# Side-chain changes in a nanobody aimed at SurA

The target was the PpiC domain of the chaperone SurA from Pectobacterium atrosepticum. The site comprised two helical stretches, a short piece of strand and their adjoining loops.

Target sequence: NDELNLSHILLPLPENPTQQQVDEAENLATSLVKQISEGADFGKLAITYSSDSQALKGGQMGWGKLQEIPTLFAERLTQVQKGQVVGPIRSGVGFHILKVND

Starting nanobody (VHH): QVQLVETGGGLVQPGGSLRLSCTASGFTSNTYRENWVRQAPGKGLEWLSGIIPVLDVSYYADSVKGRFTISRDNAKNTLYLQMNSLQPDDTAVYFCAKVEAEDPGSPGFDIEIIWGQGTQVTVSS

Backbone model:
Amino acid sequence: NDELNLSHILLPLPENPTQQQVDEAENLATSLVKQISEGADFGKLAITYSSDSQALKGGQMGWGKLQEIPTLFAERLTQVQKGQVVGPIRSGVGFHILKVND
Amino acid sequence: QVQLVETGGGLVQPGGSLRLSCTASGFTSNTYRENWVRQAPGKGLEWLSGIIPVLDVSYYADSVKGRFTISRDNAKNTLYLQMNSLQPDDTAVYFCAKVEAEDPGSPGFDIEIIWGQGTQVTVSS
Repeated sequence: NDELNLSHILLPLPENPTQQQVDEAENLATSLVKQISEGADFGKLAITYSSDSQALKGGQMGWGKLQEIPTLFAERLTQVQKGQVVGPIRSGVGFHILKVND
Repeated sequence: QVQLVETGGGLVQPGGSLRLSCTASGFTSNTYRENWVRQAPGKGLEWLSGIIPVLDVSYYADSVKGRFTISRDNAKNTLYLQMNSLQPDDTAVYFCAKVEAEDPGSPGFDIEIIWGQGTQVTVSS
């Protein structure tokens, strides 16, 4: 089990979101993934948009073992290489974007 | 230049309530997130709640969900934190923070986190 160094953006949804709220959050999440693929700084986008508790530190989650990462993320992360971005991934709290750091 | 001033802190008994205010002076047209954060004695910063205006969503840390409510009055350029059912563990300095950005998404865009000076909340018998 290798350790991964991850960064994270969470775009939040309220409890029992409307379809419009889901669509708006998904559209923003998709736009952020595209912006990152085009060179935008992940950490700055996390500070700007993320509701995660580490957002003000650029979304850095630090090093963690793959088995300690939520199943929702881990399956997607095994399919990408370092520096690649995964997402958007929907959960009960919103849309997630993850980056495997070098 | 934007400055943030928190008010509404003070001494309150367990079970009590307080409403914190954070008033911004100056222009705030580039704000993308607004936050409440606290620092208890001898501890690091704990993020509590935020608003993302573009999504019109308020969100909360599990530790305060159900007891604290964030809100905004756009006409007064003021962010609020209504704190109910306060307990001694809520004793801390409470800060508001705004995230300002210019042209987010461009490769070299600039961001700034603007912090207020903090207001003390003490929950004690």

Nothing was measured here: every structure and outcome came from prediction. Numbering is sequential along each chain, with no antibody scheme applied.

Initially, the binder's CDR1 met target Ile47 through Ser50, where a helix ends. CDR2 covered target Pro12, Ala25, Leu28 and Ser51, while CDR3 lay along Lys44, Leu45 and Ile47. Each variant was built on and compared with the incumbent, the best design so far.

## 1. Ile52Tyr

Ile52Tyr in CDR2 left predicted binding unchanged. Isoleucine had touched target Pro12; tyrosine also reached Leu11 and Tyr49 and hydrogen-bonded to the Tyr49 backbone. These extra contacts brought no evident benefit, and the starting design remained the incumbent.

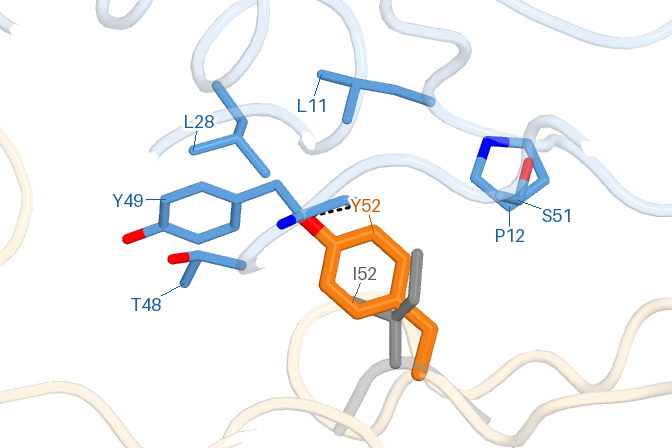
Ile52Tyr, with the old side chain gray, the new one orange, and target residues including Leu11, Pro12 and Tyr49 blue. The close-ups each come from a single predicted structure, whose polar contacts are dashed; the text goes by what most predictions agree on, which may be fewer bonds.

## 2. Arg33Leu

Arg33Leu in CDR1 sharply reduced predicted binding. Arginine had hydrogen-bonded to the backbone of target Ile47 and Ser50 while resting against Thr48, Tyr49 and Ser50. Leucine's side chain cannot make such bonds, which may explain why the binder could not be placed reliably.

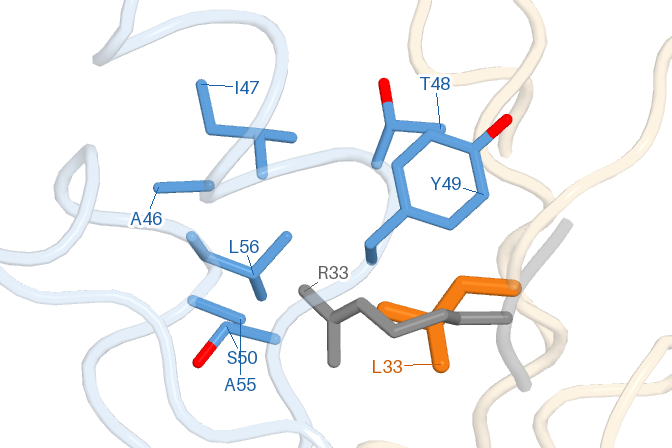
Arg33Leu beside target Ile47, Thr48, Tyr49 and Ser50.

## 3. Ile111Tyr

With Ile111Tyr in CDR3, predicted affinity stayed level, so isoleucine was kept. Both side chains lay against target Lys44 and Ile47. Binder Asp110 gained a salt bridge to Lys44, but binder Ile113 and Trp115 lost touch with target Ile47 and Leu56, respectively, perhaps an even trade.

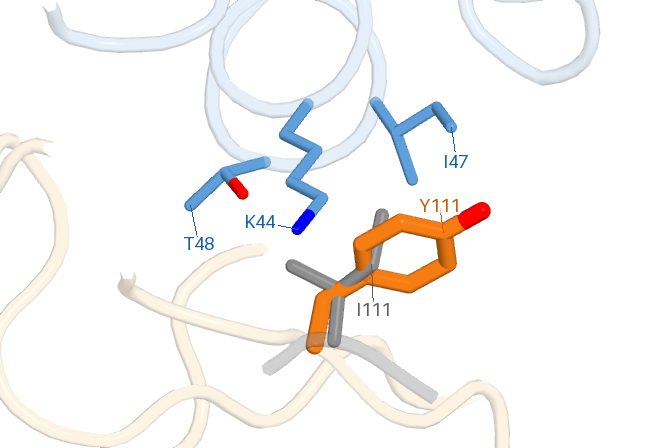
Ile111Tyr with target Lys44, Ile47 and Thr48.

## 4. Arg33Met

Arg33Met underperformed in silico by a wide margin. Methionine is long and flexible like arginine, but has no charge or side-chain donor for the target backbone at Ile47 and Ser50. No dependable binding geometry emerged, suggesting that reach alone was insufficient.

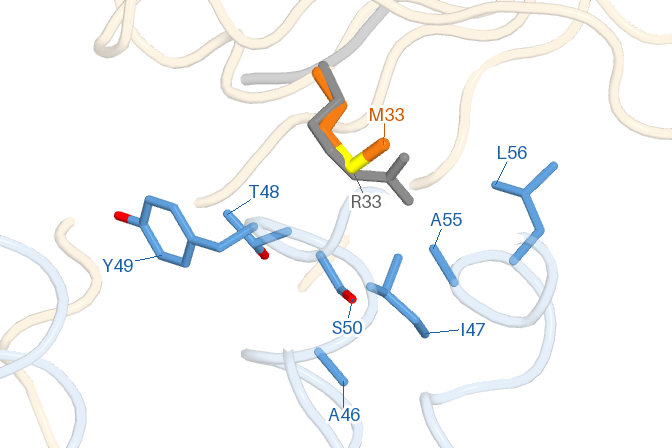
Arg33Met near target Ala46 through Ser50.

## 5. Arg33Tyr

Predicted affinity decreased with Arg33Tyr. Arginine's bonds to the target backbone gave way to an uncertain placement. Tyrosine can donate a hydrogen bond, but a neutral hydroxyl on a rigid ring was apparently a poor substitute for a flexible, charged group.

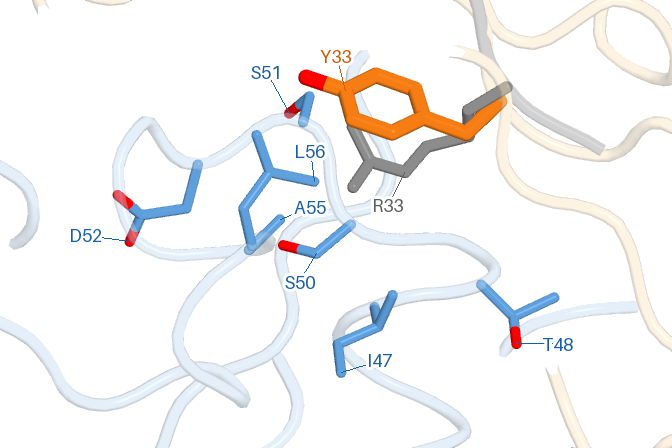
Arg33Tyr among target Ile47, Thr48, Ser50 and Ser51.

## 6. Leu55Ile

Leu55Ile in CDR2 made no appreciable difference to predicted binding and was not retained. Isoleucine kept the contacts with target Ala25 and Leu28 and added Glu24. Binder Asp56 gained a backbone hydrogen bond to target Gln21, while binder Arg33 lost its packing, possibly offsetting the gains.

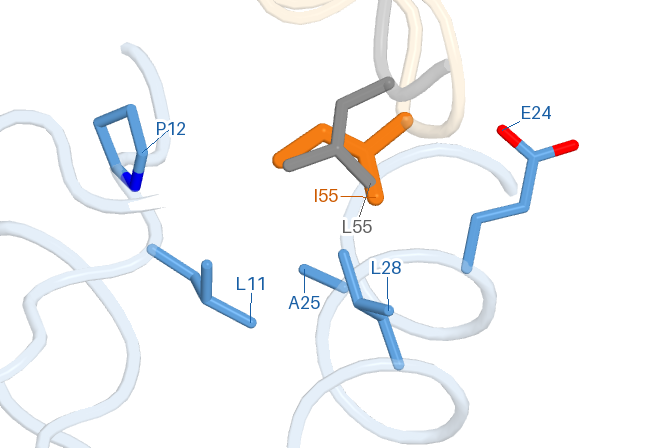
Leu55Ile beside target Glu24, Ala25 and Leu28.

## 7. Arg33Lys

Arg33Lys improved predicted binding, and this variant became the incumbent. Lysine preserved the hydrogen bonds to the backbone of target Ile47 and Ser50, added one to Ala46, and still leaned on Thr48 and Tyr49. Binder Ile52 also reached target Ser51, and binder Leu55 reached Pro12.

The C-terminal end of a helix exposes carbonyl oxygens that welcome a positive donor. Lysine's compact ammonium group probably fitted among them better than arginine's broad, flat guanidinium.

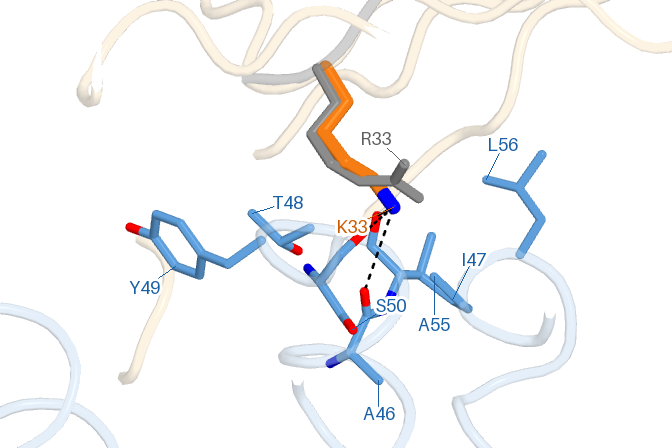
Arg33Lys with target Ala46, Ile47 and Ser50.

## 8. Gly105Met

Gly105Met in CDR3 only matched the new incumbent in silico. Glycine had grazed target Gln35, Ala40 and Leu45, whereas methionine settled against Ser31 and Gln35. Binder Lys33 lost its bond to target Ala46, however, and binder Asp62 approached the similarly charged target Glu68, which may have cancelled any benefit.

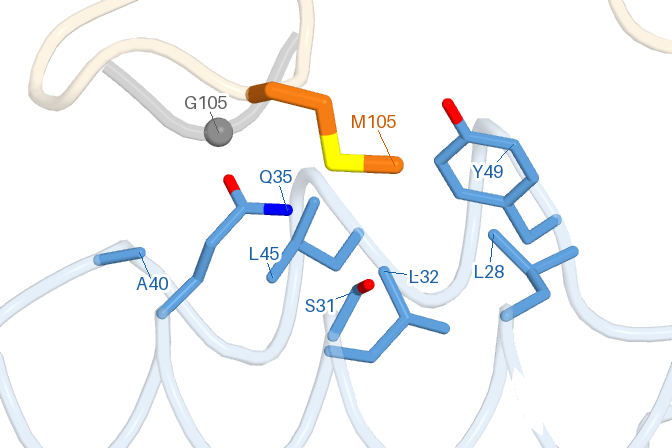
Gly105Met near target Ser31, Gln35, Ala40 and Leu45.

## 9. Phe109Glu

Phe109Glu in CDR3 reduced predicted binding. Phenylalanine had covered target Lys44 and Leu45, with its backbone hydrogen-bonded to Lys44. Glutamate scarcely reached that lysine despite its opposite charge, and binder Leu55 lost target Ala25 and Leu28. Nonpolar bulk seemed more useful here than a potential charge pair.

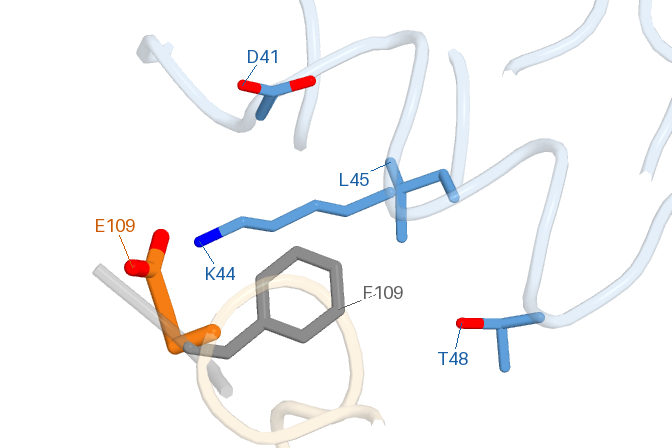
Phe109Glu beside target Asp41, Lys44 and Leu45.

## 10. Lys33Ser

Predicted affinity decreased steeply with Lys33Ser. The model found no convincing arrangement for this variant. Serine is neutral and was presumably too short to bridge the backbone of target Ala46, Ile47 and Ser50 as lysine had.

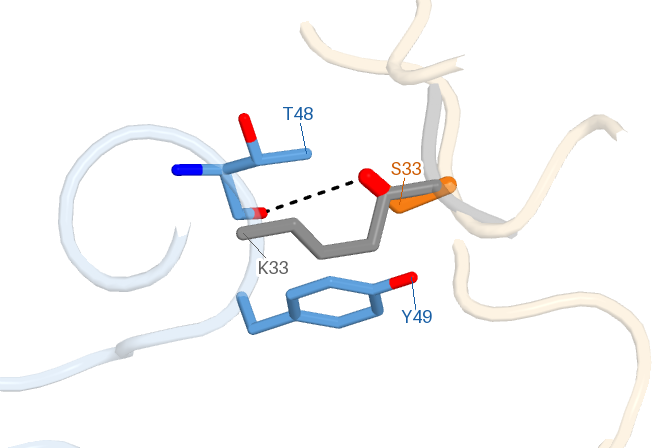
Lys33Ser near target Thr48 and Tyr49, with the old binder overlaid on the new pose.

## 11. Leu55Arg

Leu55Arg left predicted affinity about where it was, and leucine stayed. Packing against target Leu11, Pro12, Ala25 and Leu28 was exchanged for a hydrogen bond to the Pro12 backbone. The contacts do not readily explain why losing so much nonpolar packing was tolerated.

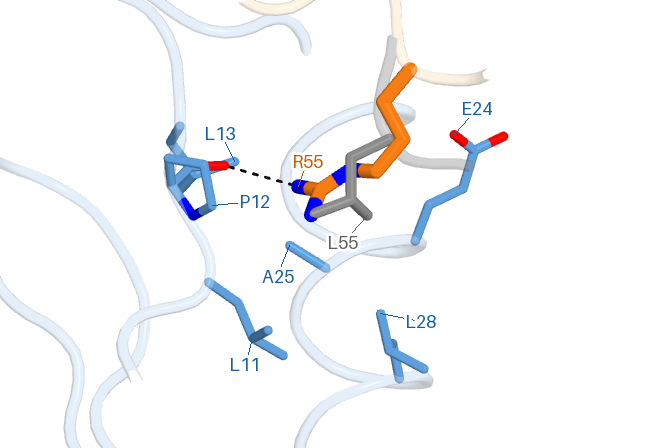
Leu55Arg among target Leu11, Pro12, Ala25 and Leu28.

## 12. Phe109Trp

Predicted binding was unchanged by Phe109Trp, which was not adopted. Tryptophan reproduced phenylalanine's backbone hydrogen bond to target Lys44 and its contacts with Lys44 and Leu45. Alongside the glutamate result, this suggested that an aromatic ring suited the patch, with no reward for a larger one.

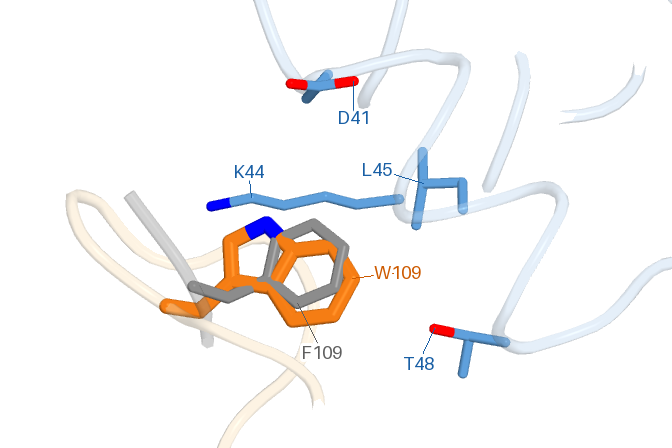
Phe109Trp with target Lys44, Leu45 and Thr48.

## 13. Lys33Ile

Lys33Ile greatly underperformed the incumbent in silico. Isoleucine touched target Tyr49 and Ser51 and formed a backbone-to-backbone hydrogen bond with Thr48, but lysine's bonds were gone and the CDR2 contacts shifted. The new interactions apparently could not replace a charged donor at the helix end.

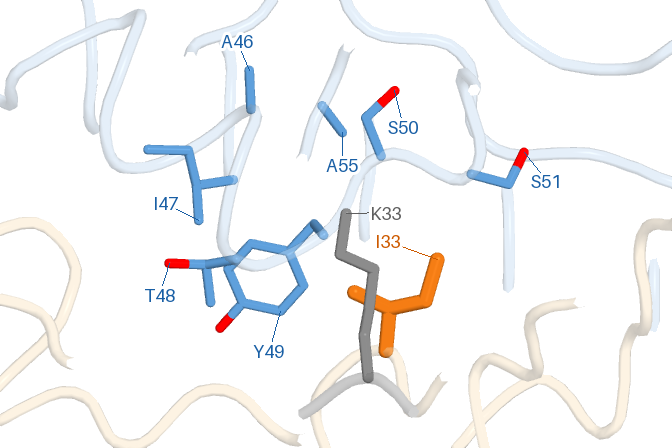
Lys33Ile beside target Thr48, Tyr49 and Ser51.

## 14. Ile111Val

Ile111Val increased predicted affinity and was carried forward with Lys33. Valine, one carbon smaller, touched target Lys44 and Ile47 just as isoleucine had, and no contacts changed elsewhere. An easier fit is conceivable, but bulky tyrosine had been tolerated too, so the gain remained unexplained.

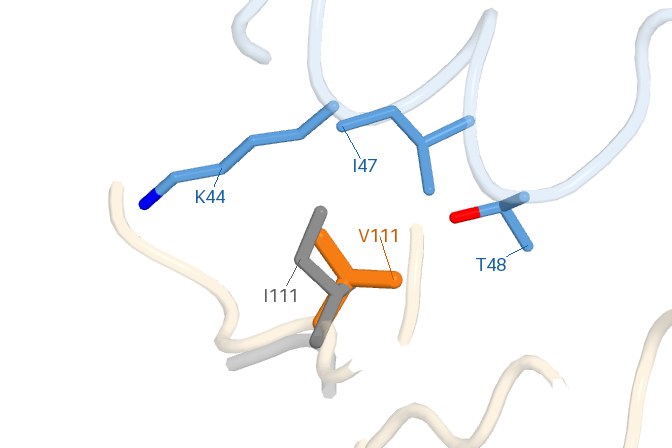
Ile111Val near target Lys44, Ile47 and Thr48.

## 15. Ile52Leu

The Ile52Leu variant outperformed the incumbent in silico and replaced it. Leucine kept target Pro12 and traded Ser51 for Tyr49, while binder Leu55 gained target Glu24 and binder Tyr59 gained Pro12. Tyrosine had also reached Tyr49 in an earlier background without benefit, so leucine's shape may have mattered more than that contact alone.

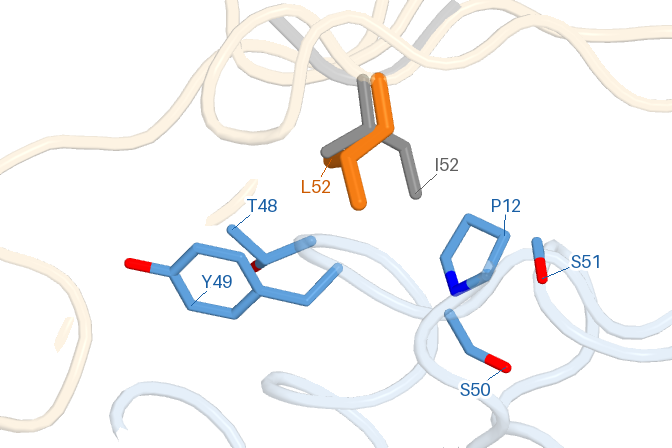
Ile52Leu with target Pro12, Tyr49 and Ser51.

## 16. Gly105Ile

Gly105Ile had no clear effect on predicted binding, so glycine remained. Isoleucine merely brushed target Gln35, which glycine had already skirted along with Ala40 and Leu45. As with methionine, adding a hydrophobic side chain here offered no apparent advantage.

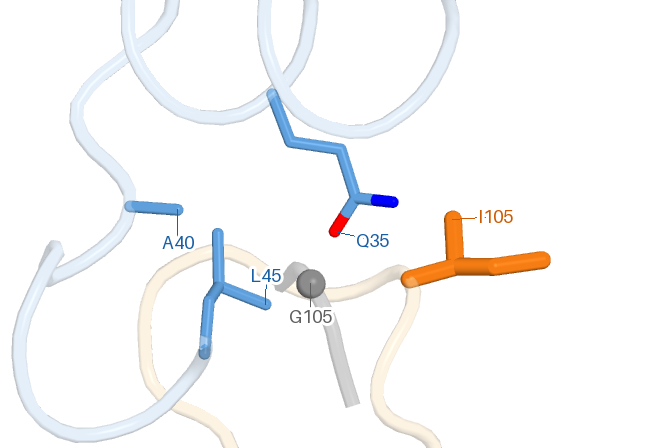
Gly105Ile near target Gln35, Ala40 and Leu45.

## 17. Pro53Ile

Pro53Ile in CDR2 slightly improved predicted binding and was kept. Neither residue touched the target consistently, but binder Val57 gained a contact with target Pro14. The effect was probably indirect, perhaps from freeing the loop of proline's backbone constraint.

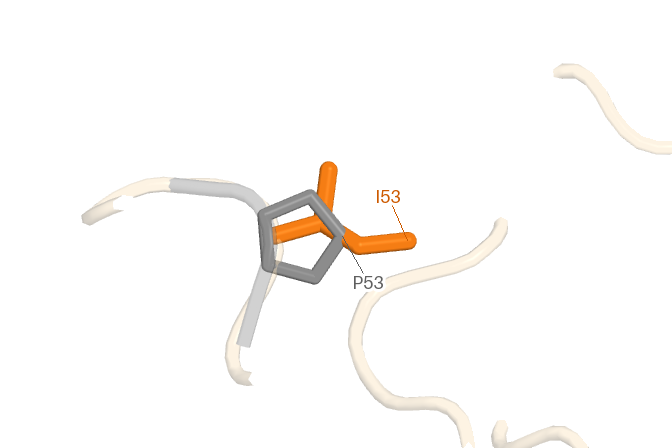
Pro53Ile, with no target residue close enough to be drawn.

## The resulting design and what the target wants

The best design was Arg33Lys + Ile52Leu + Pro53Ile + Ile111Val. It far outperformed the starting nanobody in silico, and its interface was predicted with confidence.

Final sequence: QVQLVETGGGLVQPGGSLRLSCTASGFTSNTYKENWVRQAPGKGLEWLSGILIVLDVSYYADSVKGRFTISRDNAKNTLYLQMNSLQPDDTAVYFCAKVEAEDPGSPGFDVEIIWGQGTQVTVSS

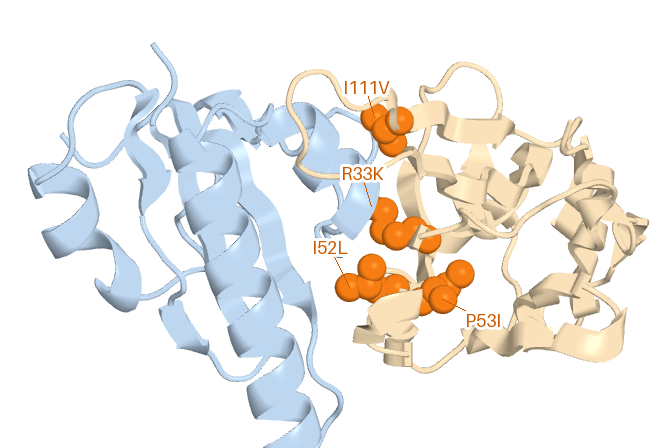
The final complex, with the target pale blue, the binder pale orange and the changed side chains as orange spheres.

Above all, the predictions favored a long, positively charged donor at binder position 33, facing the backbone of target Ala46, Ile47 and Ser50. Lysine did best, followed by arginine.

Around that anchor, they favored moderately sized aliphatic side chains: binder Leu52 against target Pro12 and Tyr49, and binder Val111 against target Lys44 and Ile47. Binder position 109 suited an aromatic ring over target Lys44 and Leu45, and isoleucine at 53 helped a little. Binder Tyr32, Val57, Tyr59, Val99 and Ile113 also lined the interface but were never varied.

By these predictions, the changes to avoid were neutral residues at binder position 33 and glutamate at 109. Extra bulk at 105, tyrosine at 52 or 111, and the alternatives tried at 55 were tolerated without raising predicted affinity, even when they added contacts.